Designing an antibody Fv against an NAD-binding protein from Halorientalis

Target sequence: MTLVKKGRPSLGCSGDSPTVVVVGRRAAKALAVHLDETTTVRYASSDQQLVRQATNAGLDAGCVDETDAGSLCPVTEHADAAVVVFDSNRSTLLTAQLLRVCCNVEDVFATVTEPAHVDAFEGTGIRLLDTQSWLAGIVREELALSAVDA

Starting Fv, with VH and VL each numbered sequentially: VH: QVQLVQSGAEVRKPGASVTVSCKTSGYSAFKNSIVWVRQAPGQGLEWMGVIYLNDGKTYFAQKFKGRVTLTRDTSTSTVFMELSSLRSDDTAIYYCARLQWLAYGSKSTYVFYFWGQGTLVTVSS VL: DIVMTQSPLSLPVTPGEAASISCRSSQSLVNDKGNNLLDWYLQKPGQSPQLLIYLASERATGVPHRFSGSGSGTEFTLKISRVEAEDVGVYYCMQNLEGYTFGQGTKVEIK

A model of the two together, with the target as the first chain:
């Protein structure tokens, strides 16, 4: 056997591993599309329609059970990081913890959409991205700049 | 949408070389590996080789080793396939295709998902 | 070198009938993770090939449910439950365990 196998023939040290895996639904797909402009991305979701849309757009994408480590871990193998994006902090925490604890992903980022219950992520080693608070801050600065002009 | 657009038809004499280009366009177009597949008139599909766009490494079917060269130009999102020492039985349509990672549950693979339109290469005296 | 053998090579069908295409490999296509690395492609007249089935049994995006793949190891089958006029073309199996090898193709025609 030489170097040609499995459509990605290498000696187990493939350069095709994703830099980041993004897990979630519609918002996760949107994030994955943007990140893919500058890095190597895989998108994973239990929503088969979103996976089909991502695949047709040219993104590496797979249909997984977001609540099952057996489904998640293979997708994140050799990835540098994972980003978890769900509409609820509970779903986000569950999937992020599976990735961190069961799949041994070193850098797990989780987006949170509500200020309540962010303390449930304390001590988990998961890095929080409070996207709504950050966006609100940007809007406030733009509004303040308009108001401060004298 | 990802599109692979190949260069136009070519006519060559035996012993010459030919180069077919495959330009990728669209969102996320030039990140995945490109394979080359040919089809002689009235015949089946035959894989020739692959170029990995991450590191530029190439691998070839044994039949084509020594005659096929695959190169890339990342600034133009283009892959080039050169076939040398042409023979009349090299007359074929040459396709490029882009590998796409797909997964279902715990299983994954790479498939030839996006295909170019094909380039007819005719080798005749 | 893995050899892929399809049968039949020509398959005339009446519209609405079922069709079955067999693909046999010279060695098991099961990888170290238990996956069957066998895909099916369709080439319609005058077109580039298109993916139908991957991992032996999974339908690609947009492929109608009348197409189904089955099998494991060295024996694989593609079935079309009710052939339609748009299904004419040449069907190829392909192994991707060690390099890539297509079967000879099965030409499906309306009779």
């Amino acid at each position: 056997m030489t170097l040609v196998k499995k459509g990605r023939p290498s000696l187990g040290c493939s350069g095709d591993s994703p830099t980041v895996v993004v897990v979630g639904r519609r918002a996760a797909k949107a994030l994955a599309v943007h990140l893919d402009e500058t890095t190597t991305v895989r998108y994973a979701s239990s929503d088969q329609q979103l996976v089909r849309q991502a695949t047709n757009a040219g993104l590496d994408a797979g249909c997984v059970d977001e609540t099952d480590a057996g489904s998640l871990c293979p997708v994140t193998e050799h990835a540098d990081a994972a980003v978890v994006v769900f509409d609820s902090n509970r779903s986000t925490l569950l999937t992020a913890q599976l990735l961190r604890v069961c799949c041994n992903v070193e850098d797990v980022f989780a987006t949170v959409t509500e200020p309540a219950h962010v303390d449930a992520f304390e001590g988990t080693g998961i890095r929080l991205l409070d996207t709504q608070s950050w966006l609100a801050g940007i809007v406030r600065e733009e509004l303040a700049l308009s108001a401060v002009d004298a | 949408q990802v599109q692979l657009v190949q260069s136009g038809a070519e006519v060559r004499k035996p012993g010459a070389s030919v180069t077919v280009s495959c330009k990728t366009s669209g969102y996320s177009a030039f990140k995945n590996s490109i394979v080359w597949v040919r089809q002689a008139p009235g015949q089946g599909l035959e894989w020739m080789g692959v170029i990995y766009l991450n590191d530029g490494k190439t691998y070839f079917a044994q039949k084509f080793k020594g005659r096929v060269t695959l190169t890339r130009d990342t600034s133009t999102s283009t892959v080039f396939m050169e076939l040398s020492s042409l023979r009349s039985d090299d007359t074929a349509i040459y396709y490029c295709a882009r590998l796409q990672w797909l997964a279902y549950g715990s299983k994954s693979t790479y498939v030839f998902y996006f295909w170019g339109q094909g380039t007819l290469v005719t080798v005749s005296s | 070198d893995i050899v892929m053998t399809q049968s039949p090579l020509s398959l005339p069908v009446t519209p609405g009938e079922a069709a079955s295409i067999s693909c046999r490999s010279s060695q098991s296509l099961v990888n170290d993770k238990g996956n069957n690395l066998l895909d099916w492609y369709l080439q319609k007249p005058g077109q580039s090939p298109q993916l139908l089935i991957y991992l032996a049994s999974e339908r690609a995006t947009g492929v109608p449910h009348r197409f189904s793949g089955s099998g494991s190891g060295t024996e694989f089958t593609l079935k079309i439950s009710r052939v339609e006029a748009e299904d004419v073309g040449v069907y190829y199996c392909m192994q991707n365990l060690e390099g890539y090898t297509f079967g000879q193709g099965t030409k499906v025609e309306i009779k």

All structures and binding effects here are computational predictions, and none was measured in an experiment.

Round 1. Does the VH N32R variant enhance binding to the target?

Result: No, predicted binding is about the same. In CDR-H1, VH Asn32 hydrogen-bonds to target Asp60, whereas arginine forms salt bridges with both Asp60 and Asp36. The charges match, but VH Tyr27 stops resting against target Glu37, and there is no net gain. The starting design remains the current lead.

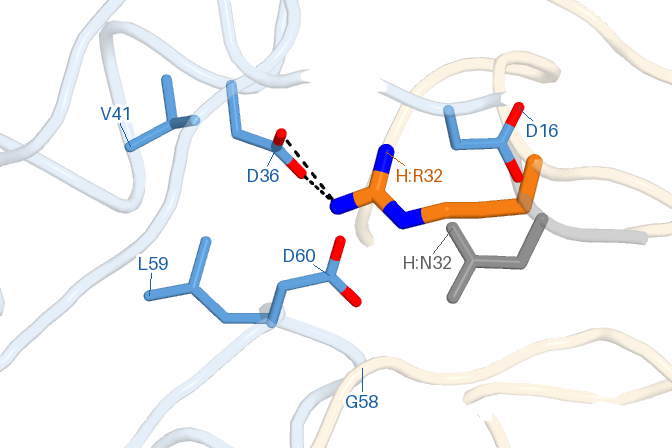
VH N32R near target Asp36 and Asp60, with the old side chain gray, the new one orange and target residues blue. Throughout, dashed lines are the polar contacts of just the one model drawn; the discussion ignores those that don't recur across predictions.

Round 2. Weaker or stronger: the binder with VH Y52D?

Result: Weaker, by prediction. In CDR-H2, VH Tyr52 only grazes target Asp16, and aspartate just skims the loop from Gly12 to Gly15. A negative charge so near Asp16 may be unfavorable. The mutation is dropped.

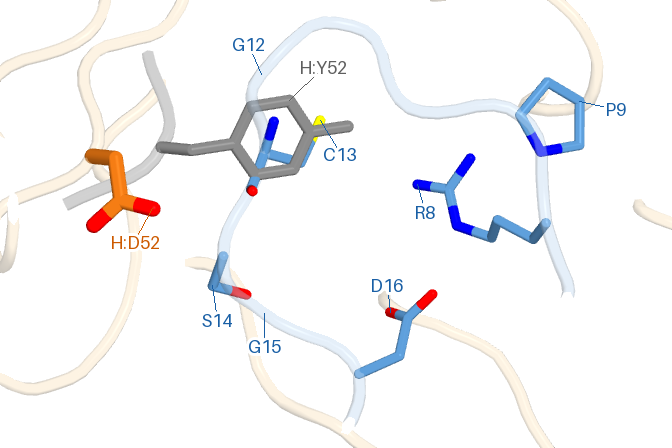
VH Y52D beside the target loop from Gly12 to Asp16.

Round 3. True or false: VH G105L strengthens binding to the target.

Result: True, modelled binding improves. In CDR-H3, VH Gly105 forms a backbone-to-backbone hydrogen bond with Cys63 in a target strand. Leucine keeps that bond, lays its side chain against target Val64 and adds a backbone hydrogen bond to Ser71. Neighboring VH Tyr104 also settles against Cys63. Covering a nonpolar surface that glycine cannot reach probably helps. This variant becomes the current lead.

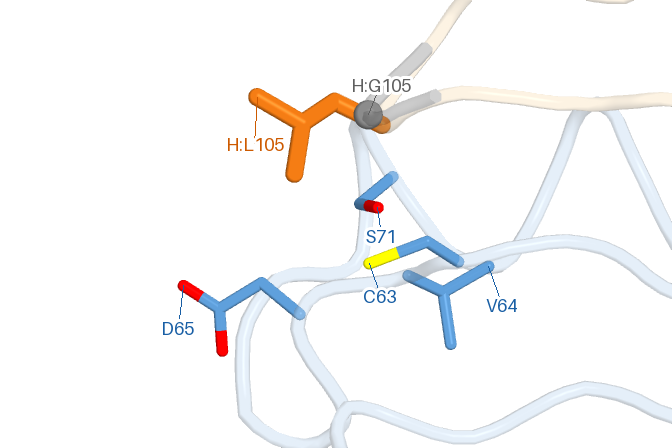
VH G105L with target Cys63, Val64, Asp65 and Ser71.

Round 4. Should VH Y52K/VH D55N/VL G99Y be considered a gain-of-binding variant?

Result: No, the predicted effect is neutral. All three original residues make only glancing contact. VH Lys52 now lies against target Cys13 and forms a salt bridge with Asp16, VH Asn55 has no stable partner, and VL Tyr99 in CDR-L3 meets target Leu11 and Gly12. However, the Fv shifts, breaking hydrogen bonds from VH Tyr27 and Asn32. Gains and losses may cancel, and none of the mutations is kept.

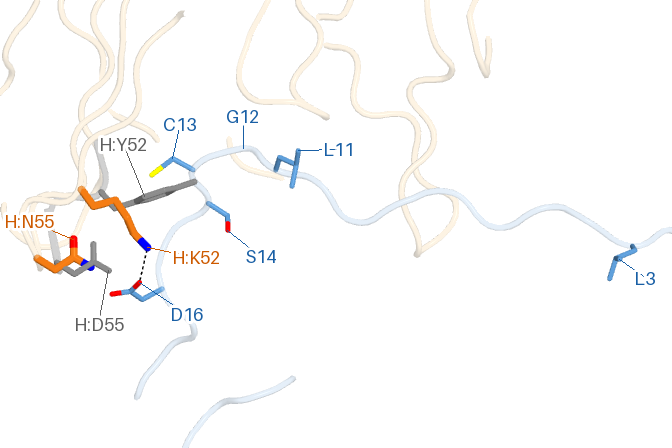
VH Y52K and D55N near target Cys13, Ser14 and Asp16.

Round 5. Does the VH L105F variant enhance binding?

Result: No, computed binding hardly changes. Phenylalanine preserves the backbone bond to target Cys63 and spreads across Cys63, Val64 and Asp65, but loses the bond to Ser71. Either hydrophobic side chain seems to suit this spot, and leucine stays.

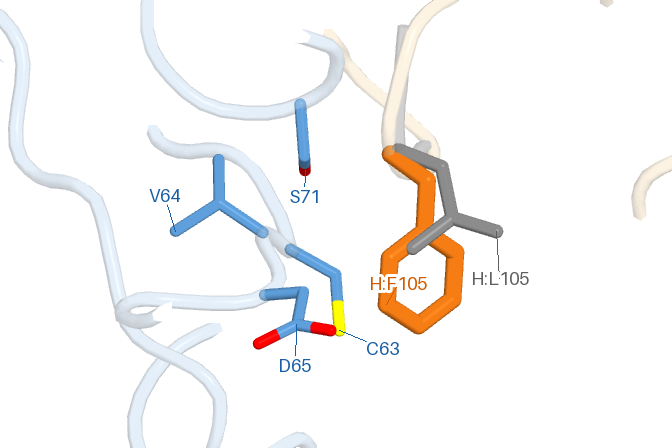
VH L105F along target Cys63, Val64 and Asp65.

Round 6. Weaker or stronger: the binder with VH Y27L?

Result: Stronger, in the prediction. In CDR-H1, VH Tyr27 touches target Val33 and Glu37 and hydrogen-bonds to the Val33 backbone. Leucine gives up that bond but nestles among Val33, Asp36, Ala57, Gly58 and Leu59. Next door, VH Ser28 gains hydrogen bonds with target Asp36 and Gly58. A compact, branched side chain appears to fit this largely nonpolar patch better. The mutation joins the current lead.

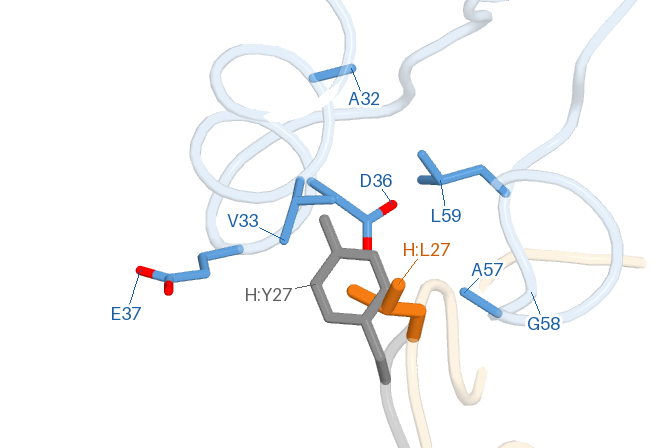
VH Y27L among target Val33, Asp36, Glu37, Ala57, Gly58 and Leu59.

Round 7. True or false: VH S108P strengthens binding.

Result: False; predicted binding gets weaker. VH Ser108 in CDR-H3 has no lasting contact, while proline reaches target Pro74. But the binder repositions, and VH Tyr104 and Leu105 lose their side-chain contacts with target Cys63 and Val64. Proline's rigid backbone may pull the loop out of its preferred shape. Serine is retained.

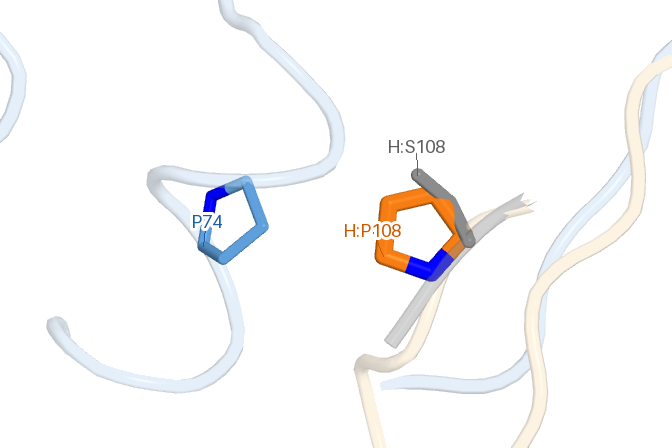
VH S108P next to target Pro74.

Round 8. Should VH Q100N be considered a gain-of-binding variant?

Result: No, it is computed to be neutral. In CDR-H3, VH Gln100 hydrogen-bonds to the backbone of target Leu59. The shorter asparagine does too, and adds bonds to Gly58 and Asp60, though the Fv moves and VH Ser28 lets go of Gly58. Either amide seems adequate, and glutamine stays.

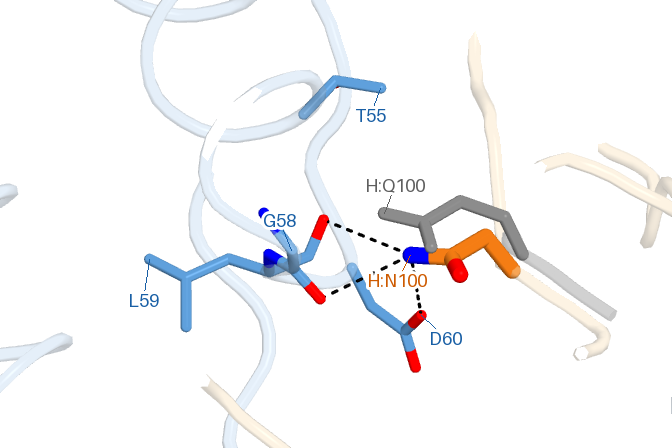
VH Q100N facing target Gly58, Leu59 and Asp60.

Round 9. Does the VH Y52W variant enhance binding?

Result: No, modelled binding is much as before. In the current lead, VH Tyr52 rests on target Gly15, and tryptophan rests on Cys13 instead. The larger ring apparently just trades one loop contact for another, and it is not adopted.

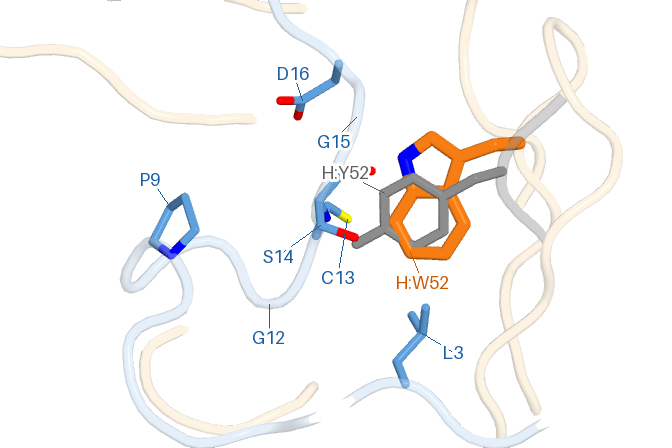
VH Y52W near target Cys13 and Gly15.

Round 10. Weaker or stronger: the binder with VH L99F?

Result: Weaker, as modelled. Neither leucine nor phenylalanine at this CDR-H3 position holds a contact with the target, so the effect is probably indirect. The binder shifts, VH Leu27 slips off target Ala57 and Gly58, and VH Ser28 loses its backbone bond to Asp36. The added bulk may disturb how the binder's loops fit together. Leu99 remains.

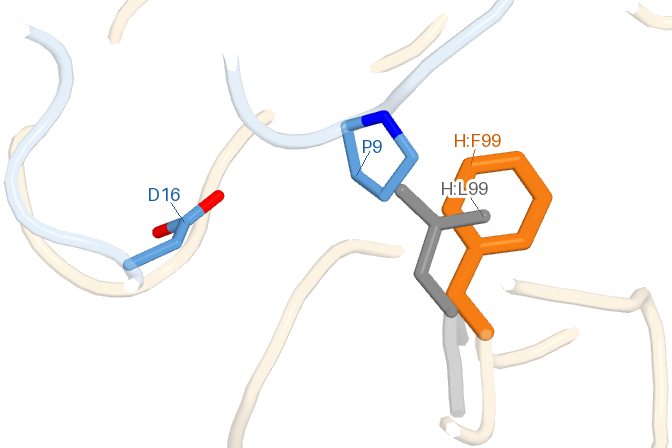
VH L99F with target Pro9 and Asp16.

Round 11. True or false: VL G99S strengthens binding.

Result: False; predicted binding is essentially unchanged. VL Gly99 brushes target Arg8 and Pro9, and serine finds no steady partner. VH Asn54 and Gln100 pick up hydrogen bonds to the target backbone, without evident benefit. The current lead stands.

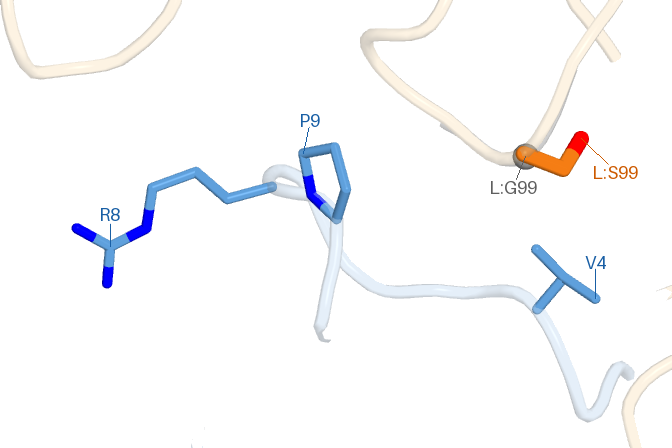
VL G99S near target Val4, Arg8 and Pro9.

Round 12. Should VH V50Y be considered a gain-of-binding variant?

Result: No, it is predicted to lose binding. VH Val50 in CDR-H2 makes no consistent contact, and tyrosine only skirts target Pro9, Ser10 and Leu11. VH Ser28 loses its bond to Gly58, but that also happens in the neutral round 8, so the contacts do not explain the decline. Valine is kept.

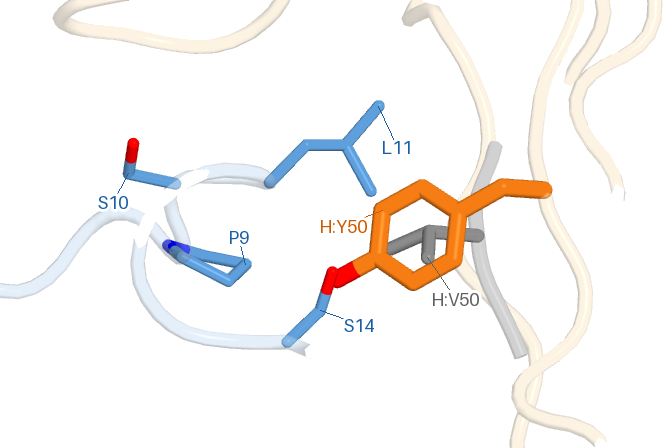
VH V50Y beside target Pro9, Ser10 and Leu11.

Round 13. Does the VH Y104Q variant enhance binding?

Result: No, computed binding stays roughly level. The ring of VH Tyr104 leans on target Cys63, whereas glutamine makes only faint contact with Cys63 and Gln48. The ring may be dispensable, or new contacts from VH Val50 and Tyr52 to target Leu11 may compensate. Tyrosine stays.

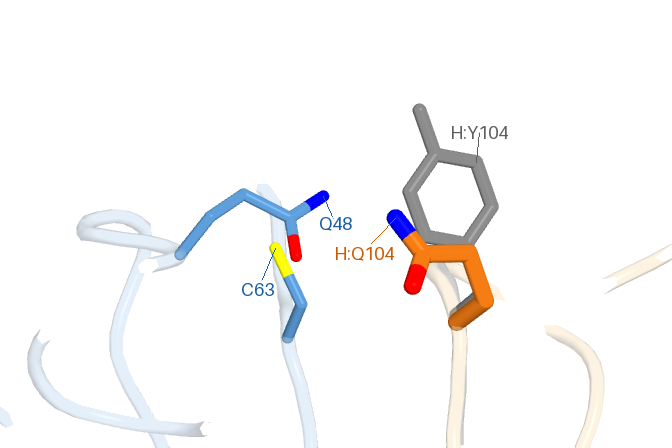
VH Y104Q near target Gln48 and Cys63.

Round 14. Weaker or stronger: the binder with VH N32R/L102V/S106G?

Result: Stronger, according to the prediction. VH Arg32 replaces a hydrogen bond to target Asp60 with a salt bridge. In CDR-H3, Val102 stays in light contact with target Ala61, and Gly106, like the serine before it, grazes Gly70, Ser71 and Pro74. VH Tyr59 also gains contact with target Leu11. N32R alone was neutral in the starting design, and the other two are never tried singly, so no one mutation can be credited. All three enter the current lead.

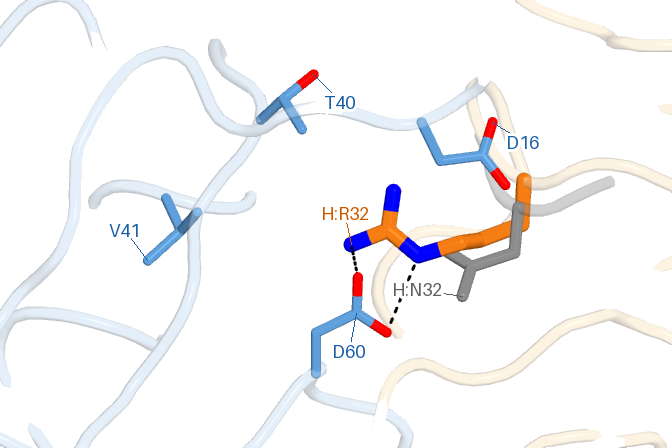
VH N32R with target Asp16, Thr40, Val41 and Asp60.

Round 15. True or false: VH L27R/Y59H/Y104G strengthens binding.

Result: False; predicted binding gets much weaker. VH Arg27 touches target Val33 and bonds to its backbone, but abandons leucine's contacts with Asp36, Ala57, Gly58 and Leu59. In CDR-H2, His59 loses tyrosine's hold on target Leu11, while VH Gly104 has no side chain to lay on Cys63. Losing nonpolar contact at three sites plausibly explains the large drop, though their shares cannot be separated. The set is discarded.

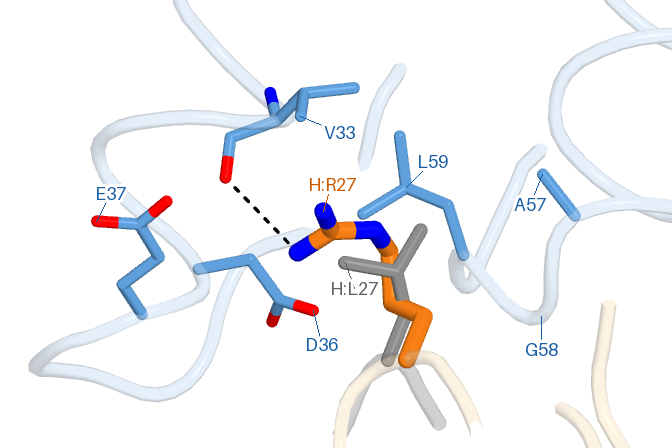
VH L27R near target Val33, Asp36, Ala57, Gly58 and Leu59.

Round 16. Should VH N54K be considered a gain-of-binding variant?

Result: No, modelled binding is neutral. In CDR-H2, VH Asn54 hydrogen-bonds to the backbone of target Gly15. Lysine simply lies against that residue, with no salt bridge to make use of its charge. Asparagine is retained.

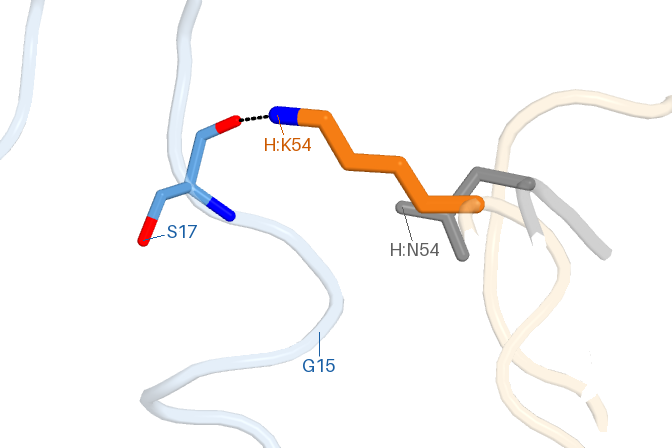
VH N54K beside target Gly15 and Ser17.

Round 17. Does the VH F114Y variant enhance binding?

Result: No, it reduces predicted binding. VH Phe114 in CDR-H3 sits against target Gly58. Tyrosine exchanges that contact for hydrogen bonds to the backbone of Thr55 and Asn56, near the end of a target helix. Those bonds may not repay the loss of close ring contact and the cost of stripping water from the hydroxyl. Phenylalanine stays.

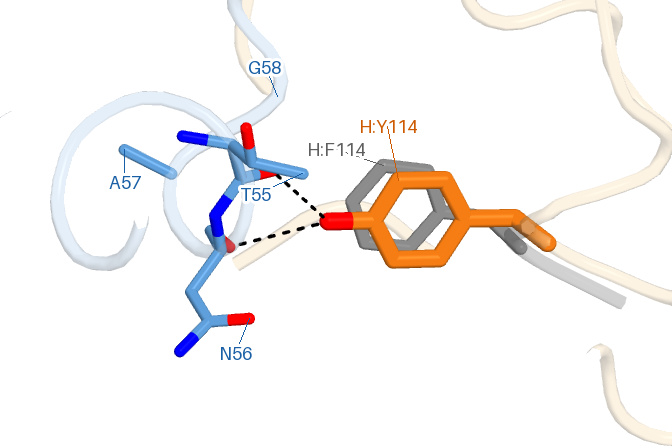
VH F114Y with target Thr55, Asn56, Ala57 and Gly58.

The best design overall comes from round 14 and carries VH Y27L/N32R/L102V/G105L/S106G, with VL unchanged. It is predicted to bind far better than the starting Fv, and its interface is modelled with confidence.

Final sequence: VH: QVQLVQSGAEVRKPGASVTVSCKTSGLSAFKRSIVWVRQAPGQGLEWMGVIYLNDGKTYFAQKFKGRVTLTRDTSTSTVFMELSSLRSDDTAIYYCARLQWVAYLGKSTYVFYFWGQGTLVTVSS VL: DIVMTQSPLSLPVTPGEAASISCRSSQSLVNDKGNNLLDWYLQKPGQSPQLLIYLASERATGVPHRFSGSGSGTEFTLKISRVEAEDVGVYYCMQNLEGYTFGQGTKVEIK

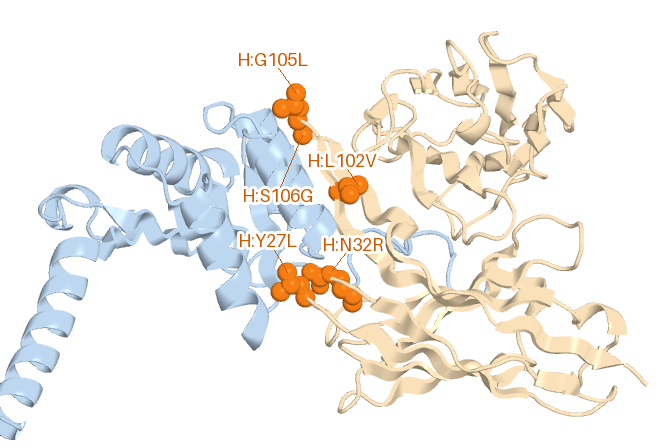
The final complex, with the target pale blue, the binder pale orange and side chains that differ from the start as orange spheres.

The predictions favor an interface carried mainly by CDR-H3 and CDR-H1. VH Ala103 and Leu105 pair their backbones with target Cys63, and VH Trp101, never varied, covers target Arg42, Asp60, Ala61, Gly62 and Val75. The clearest preferences are hydrophobic: leucine or phenylalanine at VH 105 against target Val64, leucine at VH 27 between target Val33 and Leu59, and phenylalanine rather than tyrosine at VH 114 over target Gly58.

Polar contacts support this core. An amide at VH 100 meets the target Leu59 backbone, while VH Lys31, VH Arg32 and VL Lys33 pair with target Asp36, Asp60 and Glu77, respectively. Arg32 shows a predicted benefit only in company with VH Val102 and Gly106, so the three are best kept together.

The predictions argue against aspartate at VH 52, proline at VH 108, aromatic bulk at VH 50 or 99, and removing the nonpolar contacts of VH 27, 59 and 104 together. Extra hydrogen bonds or salt bridges are often not enough to raise predicted binding. This target appears to reward side chains that cover its nonpolar patches while leaving the rest of the interface in place.